Target, an Amphi-Trp domain-containing protein from Halogeometricum (possibly one domain of it): MTSPPSSDESIQTSERFATALERIVREAHRNGVDVEGGWECSIQDADIEYDVVVTRIGRRAETAEE
Starting binder, a designed miniprotein of 83 residues: SNVEFAVFIAKFDKKTDKATITQYIITPDGVREPPPVEFQLPAGLSKKERRLIYRRKMDRMIRENGYEPKGLSENFLKLLAQN

The binder sits where a target helix lies beside a target strand. Its first strand runs along that target strand, with backbone hydrogen bonds from binder E4, A6, F8, A10, F12 and K14 to target I57, T55, V53, D51, E49 and D47. Between these, binder V3, F5, V7 and I9 turn their side chains to greasy or aromatic residues such as F17, L21, V25 and H29, mostly on the target's helix. One binder helix brings lysines and arginines to an acidic patch, E40, E49 and D51. A second lies near the target's D34–G38 turn.

All structures and outcomes here are computed, not measured: each candidate is modelled, then ranked by how good its interface looks. Each is compared with the incumbent, the best design so far.

Problem: The first candidate carries K14S/M58A/K70A. Binder K14 pairs with target D47 through its backbone and rests against it; M58 touches V53; K70 pairs with R56 and covers R56, I57 and G58. What happens when all three side chains shrink?

Solution: The candidate ranks about level, so the incumbent stays. S14 and A70 keep their backbone pairing, and S14 adds a side-chain hydrogen bond to the backbone of D47. A58 reaches nothing, and A70 touches only R56. Perhaps the retained backbone bonds cushion the loss of side-chain contact.

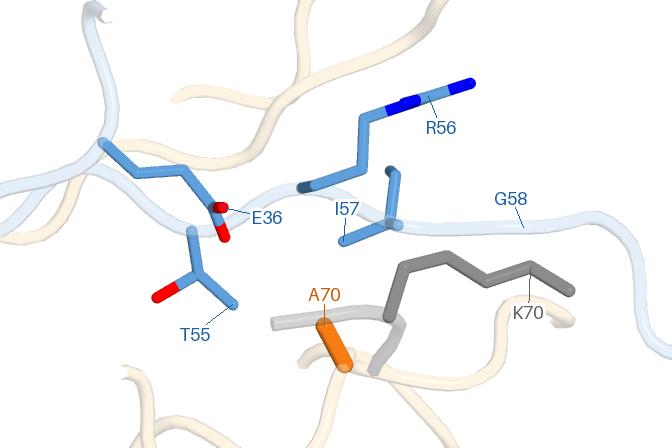
K70->A beside target T55, R56, I57 and G58, with the old side chain in gray, the new one in orange and the target's residues in blue. Here and below, any dashes link polar atoms that lie close in one sampled model; the text counts only contacts that most of the models share.

Problem: Now a single mutation, K48->R, on the binder's first helix. K48 has no steady contact with the target. Can one positive residue replacing another matter here?

Solution: It ranks higher and becomes the incumbent. Yet R48 touches nothing on the target either. Elsewhere, binder K14 gains a salt bridge with E49, and N75 a hydrogen bond to T55, while K78 loses its salt bridge with D34. K47 now bridges to E40 rather than E49. These contacts don't say why the swap is expected to help.

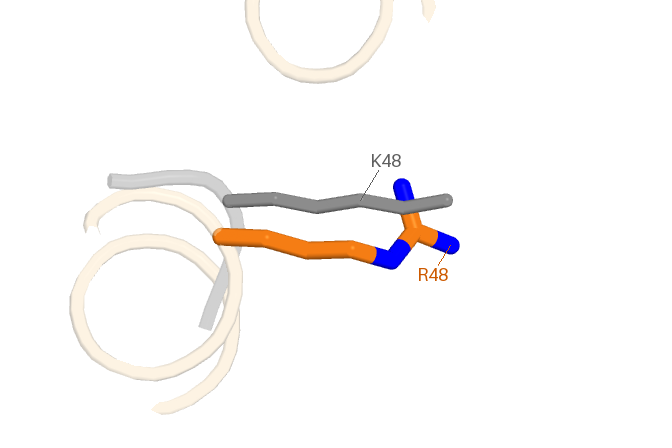
K48->R on the binder's first helix, with no target residue close enough to be drawn.

Problem: Next door is K47, whose salt bridge reaches target E40. The mutation is K47->R. Does arginine make better use of the acidic patch?

Solution: This one ranks lower, and the incumbent stays. R47 does form more contacts: salt bridges with E40, E49 and D51, and a hydrogen bond to the backbone of Y50. But binder N75 loses its hydrogen bonds to T55 and the backbone of V54. That distant loss may outweigh the added charge pairing.

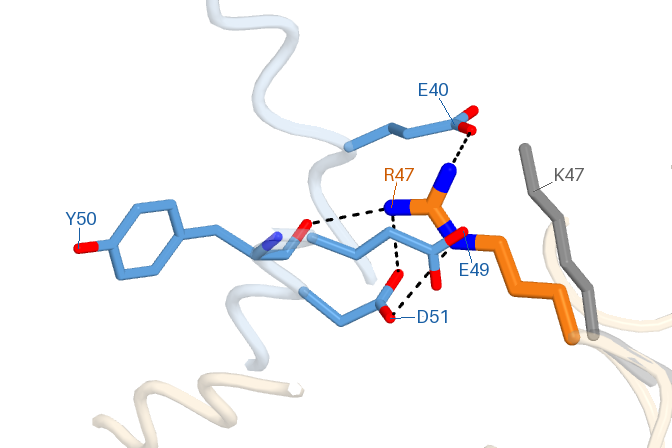
K47->R facing target E40, E49, Y50 and D51.

Problem: At the start of the second helix, binder L72 lies against target T55. The mutation is L72->K. How much does that greasy contact count?

Solution: Little, by this prediction: the ranking hardly moves, and the incumbent stays. K72 only grazes E36. Binder N75 again loses its bonds to T55 and the backbone of V54, while G71 gains backbone pairing with R56. A modest contact lost and a mixed set of shifts may simply balance.

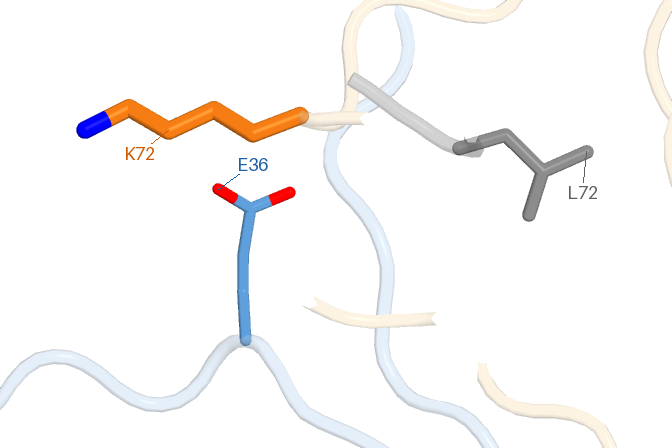
L72->K near target E36, with the old binder laid onto the new pose.

Problem: The next candidate combines F12T/D13H/I62Y. Binder F12 pairs with target E49 through its backbone and rests its ring there; D13 touches I48; I62 touches I57. Can three such different side chains change together?

Solution: They can, with no clear gain or loss, so the incumbent stays. T12 keeps the backbone pairing but loses the side-chain contact. H13 still meets I48, and Y62 still meets I57 while adding a hydrogen bond to the backbone of G58. Binder K70, however, loses its pairing with R56. The phenyl ring at 12 may add little beside charged E49.

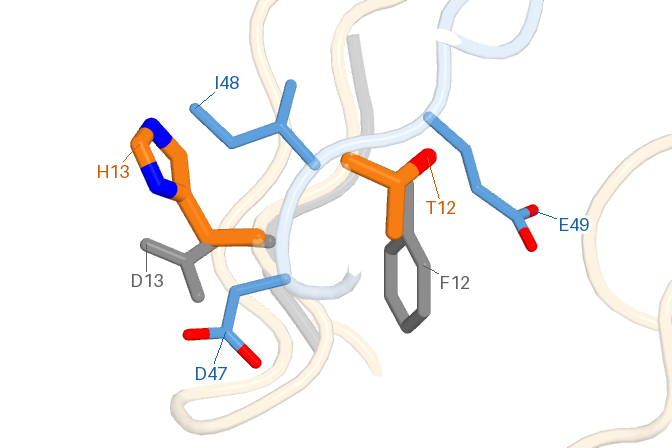
F12->T and D13->H beside target D47, I48 and E49.

Problem: Here come F5N/F8Y/L79Y. Binder F5 fills a pocket formed by target V25, H29, V35 and R56. F8 pairs with V53 through its backbone, and L79 covers G38 and W39. What does this trade of greasy for polar do?

Solution: The candidate comes out roughly even, and the incumbent stays. N5 keeps only V25. Y8 holds its pairing and adds contact with T55, while Y79 reaches D51 and V53 as well, with a hydrogen bond to D51. The larger tyrosine contacts may offset the loss at 5, though the trial can't separate them.

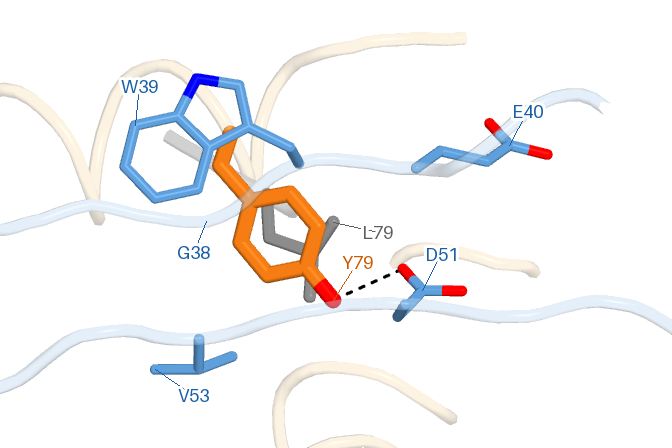
L79->Y beside target G38, W39, E40, D51 and V53.

Problem: Four mutations follow: K47E/R63Q/F76N/K78L. Binder K47 bridges to target E40, R63 grazes R60, F76 sits on V53, and K78 brushes E36 and G37. How does the site take them?

Solution: The set ranks lower and is dropped. E47 places a negative charge near E40 and E49, N76 and L78 lose their contacts, and Q63 has a backbone hydrogen bond to R60. Binder N75 also loses its grip on E36 and G37. Like charges at 47 probably hurt, but the blame can't be assigned within the group.

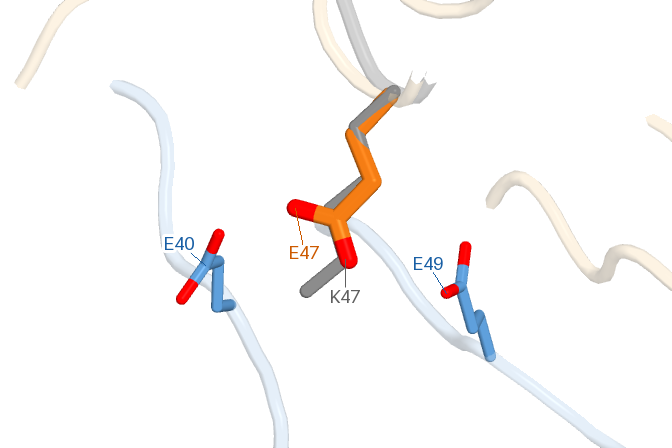
K47->E facing target E40 and E49.

Problem: Consider I26P/K47G/M58L/E68Q. Binder I26 lies against E22 and V25 on the target's helix; K47 bridges to E40; M58 touches V53; E68 pairs with G58 through its backbone and touches R60. Which way does the ranking go?

Solution: Down, so the incumbent stays. P26 shifts its contact to I57, and G47 touches nothing. L58 still meets V53, and Q68 keeps its pairing and hydrogen-bonds to R60. The loss of greasy contact with the target's helix at 26 is one plausible cause, not an isolated one.

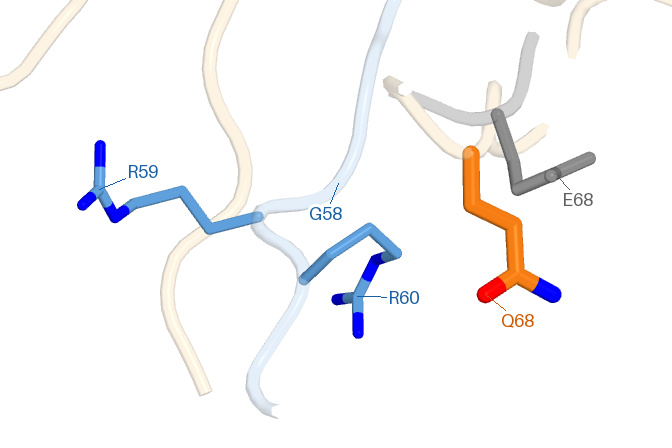
E68->Q beside target G58, R59 and R60.

Problem: The mutations are D29K/K70L/N75S. Binder D29 touches nothing. K70 pairs with target R56 and covers R56, I57 and G58. N75 touches E36 and G37, and hydrogen-bonds to T55 and the backbone of V54. Do a charge flip, a greasy swap and a smaller polar residue combine well?

Solution: Yes, the candidate ranks higher and becomes the incumbent. L70 keeps all of K70's contacts. S75 hydrogen-bonds to the backbones of G37 and V54 and gains backbone pairing with G38, while K29 merely nears R26. Binder K78 regains its salt bridge with D34. A small polar residue may suit the tight turn at 75, but the three mutations share the credit.

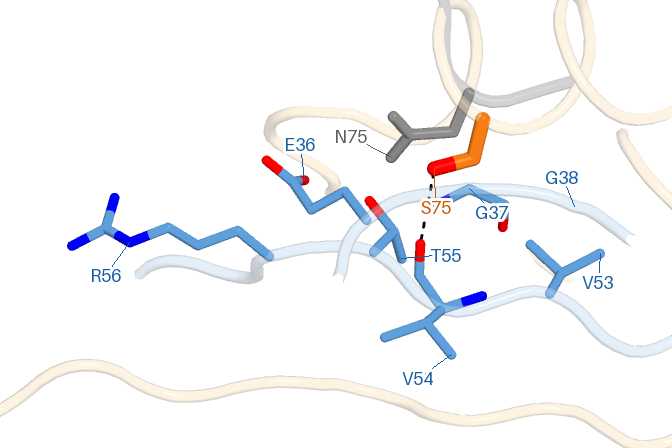
N75->S beside target E36, G37, G38, V54 and T55.

Problem: Now A6D/K14F/K47G/L79I. Binder A6 pairs with target T55 and touches I57. K14 pairs with D47, bridges to E49 and bonds to the backbone of A46. K47 bridges to E40, and L79 covers G38, W39 and D51. What follows?

Solution: A lower rank, and the incumbent stays. D6 keeps A6's contacts. F14 holds the pairing and touches I48, but gives up the salt bridge. G47 reaches nothing, and I79 keeps only G38. Losing two positive charges beside acidic residues is a likely part of the cost.

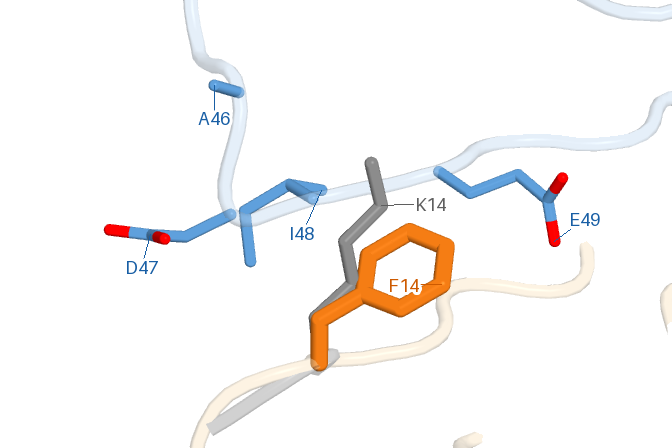
K14->F beside target A46, D47, I48 and E49.

Problem: Try F8L/T27S/D59N/S75N. Binder F8 pairs with target V53, and T27 has a backbone hydrogen bond to R26. D59 touches nothing. S75 bonds to the backbones of G37 and V54, touches G37 and pairs with G38. Are these gentle swaps felt?

Solution: Scarcely; the rank is about the same and the incumbent stays. L8 and S27 keep their backbone bonds, and N59 still touches nothing. N75 adds hydrogen bonds to E36 and T55, but binder K78 loses its salt bridge with D34. The gain and loss around the turn may cancel.

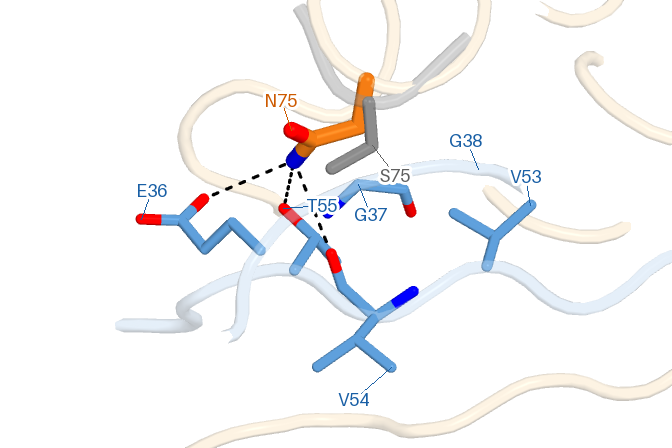
S75->N beside target E36, G37, G38, V54 and T55.

Problem: This candidate holds V3E/P34V/E38S/F76M. Binder V3 lies against target H29 and R56, and F76 against V53. P34 and E38 have no steady contact. What is the combined effect?

Solution: It ranks higher and is the new incumbent. E3 only skims H29 and R56, M76 still covers V53, and V34 and S38 remain out of contact. Binder F8, I9 and Y54 gain touches on V53, V52 and D51. The contacts don't clearly explain the gain, and no single mutation can claim it.

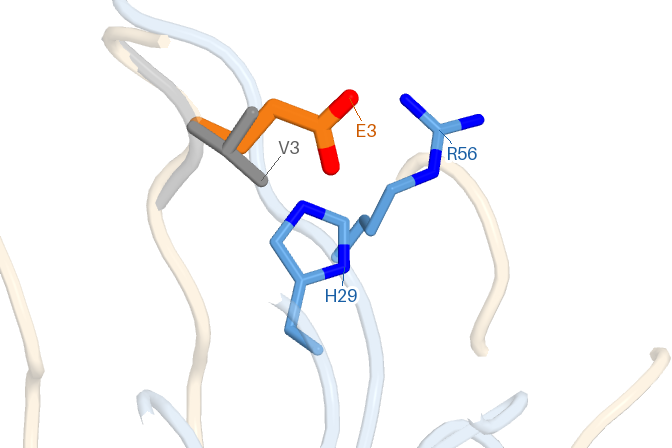
V3->E near target H29 and R56.

Problem: F5Y/Y67G/E68N brings us back to the pocket. Binder F5 touches target V25, H29, V35 and R56. Y67 covers I57, G58 and R59. E68 pairs with G58 and bridges to R60. Can the pocket take a hydroxyl while the other two side chains shrink?

Solution: The trio is expected to hurt binding, and the incumbent stays. Y5 keeps most of the pocket and hydrogen-bonds to H29. G67, though, only skims G58, and N68 keeps its pairing without the salt bridge. The lost aromatic cover and charge pairing are the likelier costs, though Y5 isn't cleared.

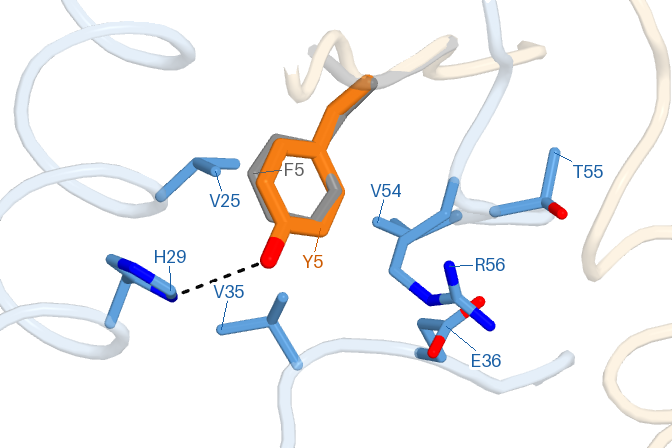
F5->Y beside target V25, H29, V35 and R56.

Problem: What about R55F/S73R/L77E, three positions on the binder's helices where the old residues have no steady contact with the target?

Solution: No real change, and the incumbent stays. None of the new side chains finds the target either. Binder L72 regains its touch on T55, while E68 loses its salt bridge with R60. With the mutations all out of contact, a flat result is unsurprising.

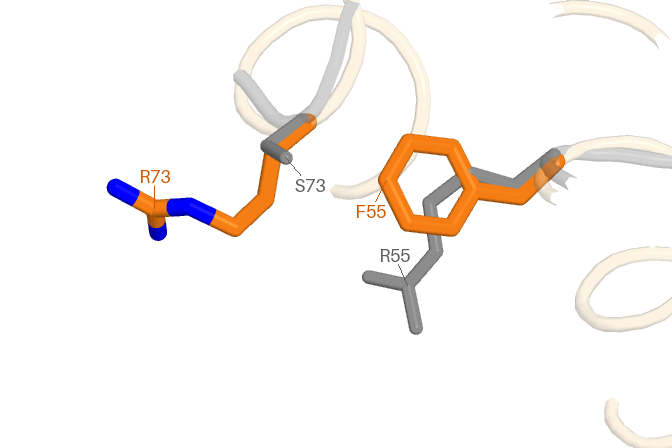
R55->F and S73->R on the binder's helices, with no target residue close enough to be drawn.

Problem: Next, E3V/A6S/F8L/S75N. Binder E3 skims target H29 and R56; A6 pairs with T55 and touches I57; F8 pairs with V53 and rests on it; S75 bonds to the backbones of G37 and V54 and pairs with G38. Do these replacements hold?

Solution: They hold level, without displacing the incumbent. V3 settles on H29, S6 keeps A6's contacts, and L8 keeps only its pairing. N75 reaches E36 and T55 and still pairs with G38. The strand's backbone bonds survive throughout, which may be why so little changes.

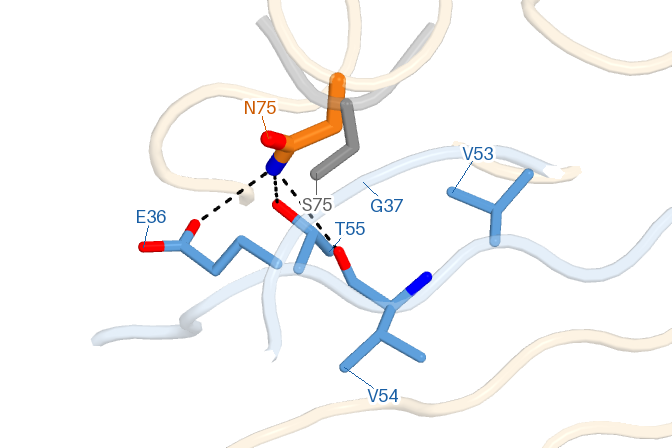
S75->N beside target E36, G37, V54 and T55.

Problem: The set is K14M/I25L/E33Y/S75Y. Binder K14 pairs with target D47, bridges to E49 and bonds to the backbone of A46. I25 grazes I57, E33 hydrogen-bonds to S14, and S75 bonds to the turn as before. What do these larger or greasier residues do?

Solution: The candidate ranks far lower, and the incumbent stays. M14 keeps the pairing but not the salt bridge, L25 still grazes I57, and Y33 touches nothing. Y75 contacts G37, G38 and V53 but loses every hydrogen bond S75 made. A bulky ring may crowd this turn, though four mutations share the blame.

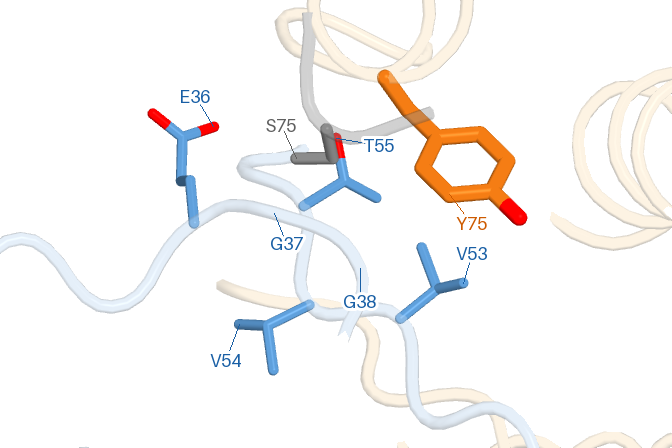
S75->Y beside target G37, G38, V53 and V54.

Problem: One mutation alone, F5->E, in the pocket of target V25, H29, V35 and R56. Could a negative charge profit from nearby R56?

Solution: It ranks lower, and the incumbent stays. E5 keeps only V25. It is binder E3 that gains a salt bridge with R56, and N2 gains backbone pairing with R59. These don't make up for the loss, probably because a charged side chain is a poor substitute for a ring against valines.

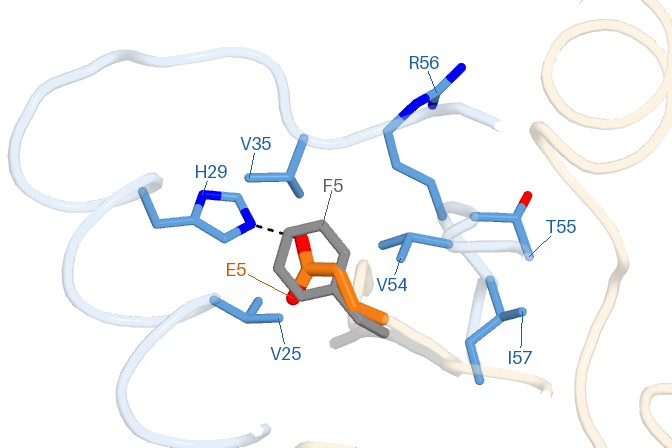
F5->E beside target V25, H29, V35 and R56.

Problem: Another single mutation, K47->T, removes the positive charge that bridges to target E40. Is that bridge essential?

Solution: Apparently not: the rank is about the same, and the incumbent stays. T47 touches nothing on the target, and binder S75 loses its backbone pairing with G38. Perhaps the bridge adds little because R51 also pairs with E40.

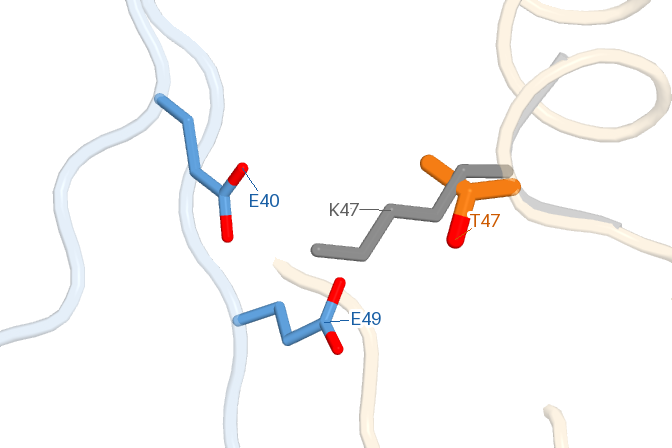
K47->T near target E40 and E49.

Problem: Finally, F5T/R51Y/Q82R. Binder F5 fills its pocket, R51 bridges to target E40 and D51, and Q82 hydrogen-bonds to the backbones of G38 and E40. What becomes of the three?

Solution: The candidate ranks lower, and the incumbent stands. T5 only skims V25, V54, T55 and I57. Y51 holds D51 with a hydrogen bond but loses E40, and R82 keeps G38 and touches W39. A small side chain leaving the pocket underfilled and a lost positive charge both fit the result.

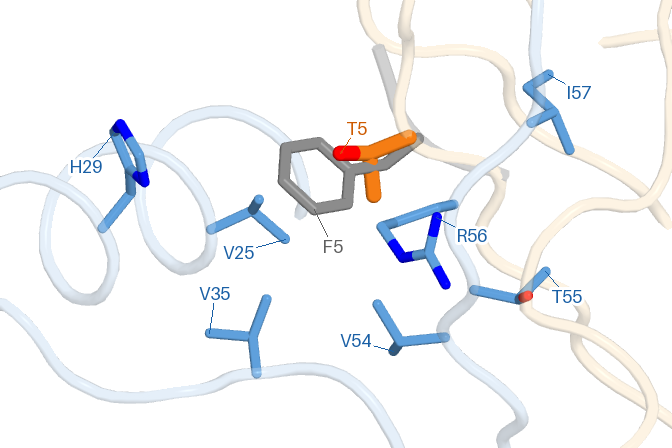
F5->T beside target V25, H29, V35 and R56.

The best design overall is therefore the candidate that introduced V3E/P34V/E38S/F76M, which also carries K48R and D29K/K70L/N75S. It is predicted to be far better than the start, with a confidently modelled interface.

Final binder: SNEEFAVFIAKFDKKTDKATITQYIITPKGVREVPPVSFQLPAGLSKRERRLIYRRKMDRMIRENGYEPLGLSESMLKLLAQN

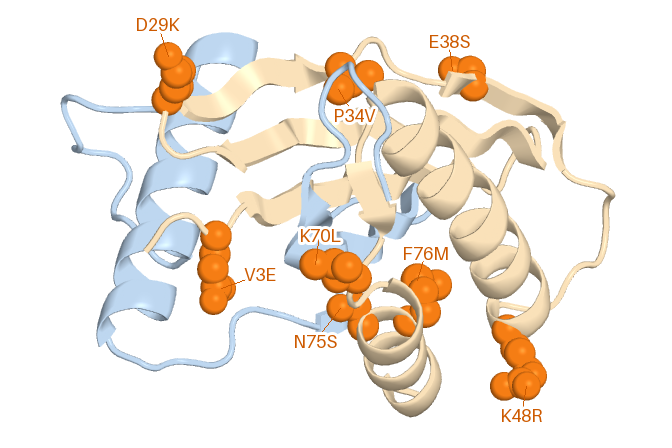
The whole final complex, target in pale blue and binder in pale orange, with the side chains that differ from the start shown as orange spheres.

What, then, does this target want from a binder? The predictions favor a strand that pairs with the target from D47 to I57. Those backbone bonds survive many side-chain swaps, so positions 6, 8 and 12 look tolerant.

Between them, position 5 favors phenylalanine against V25, H29, V35 and R56. Glutamate alone ranks lower there; threonine and tyrosine do so only in company, and asparagine came out level beside two tyrosines.

Facing E40, E49 and D51, the predictions favor positive charge at K14, R50 and R51, and advise against a negative one. The evidence at 14 and 51 comes from grouped mutations, and 50 was never varied. Position 47 is subtler: threonine is tolerated, while arginine ranks lower despite more contacts, so counting salt bridges is not enough.

At the D34–G38 turn, position 75 favors a small polar residue, serine or asparagine; tyrosine appears only in the group that fell furthest. Leucine at 70, and methionine or phenylalanine at 76, keep greasy contact with the target. Near R60, keeping Y67 and E68 looks prudent.

Last, K48->R is expected to help without touching the target at all, a reminder that contacts explain only part of a ranking.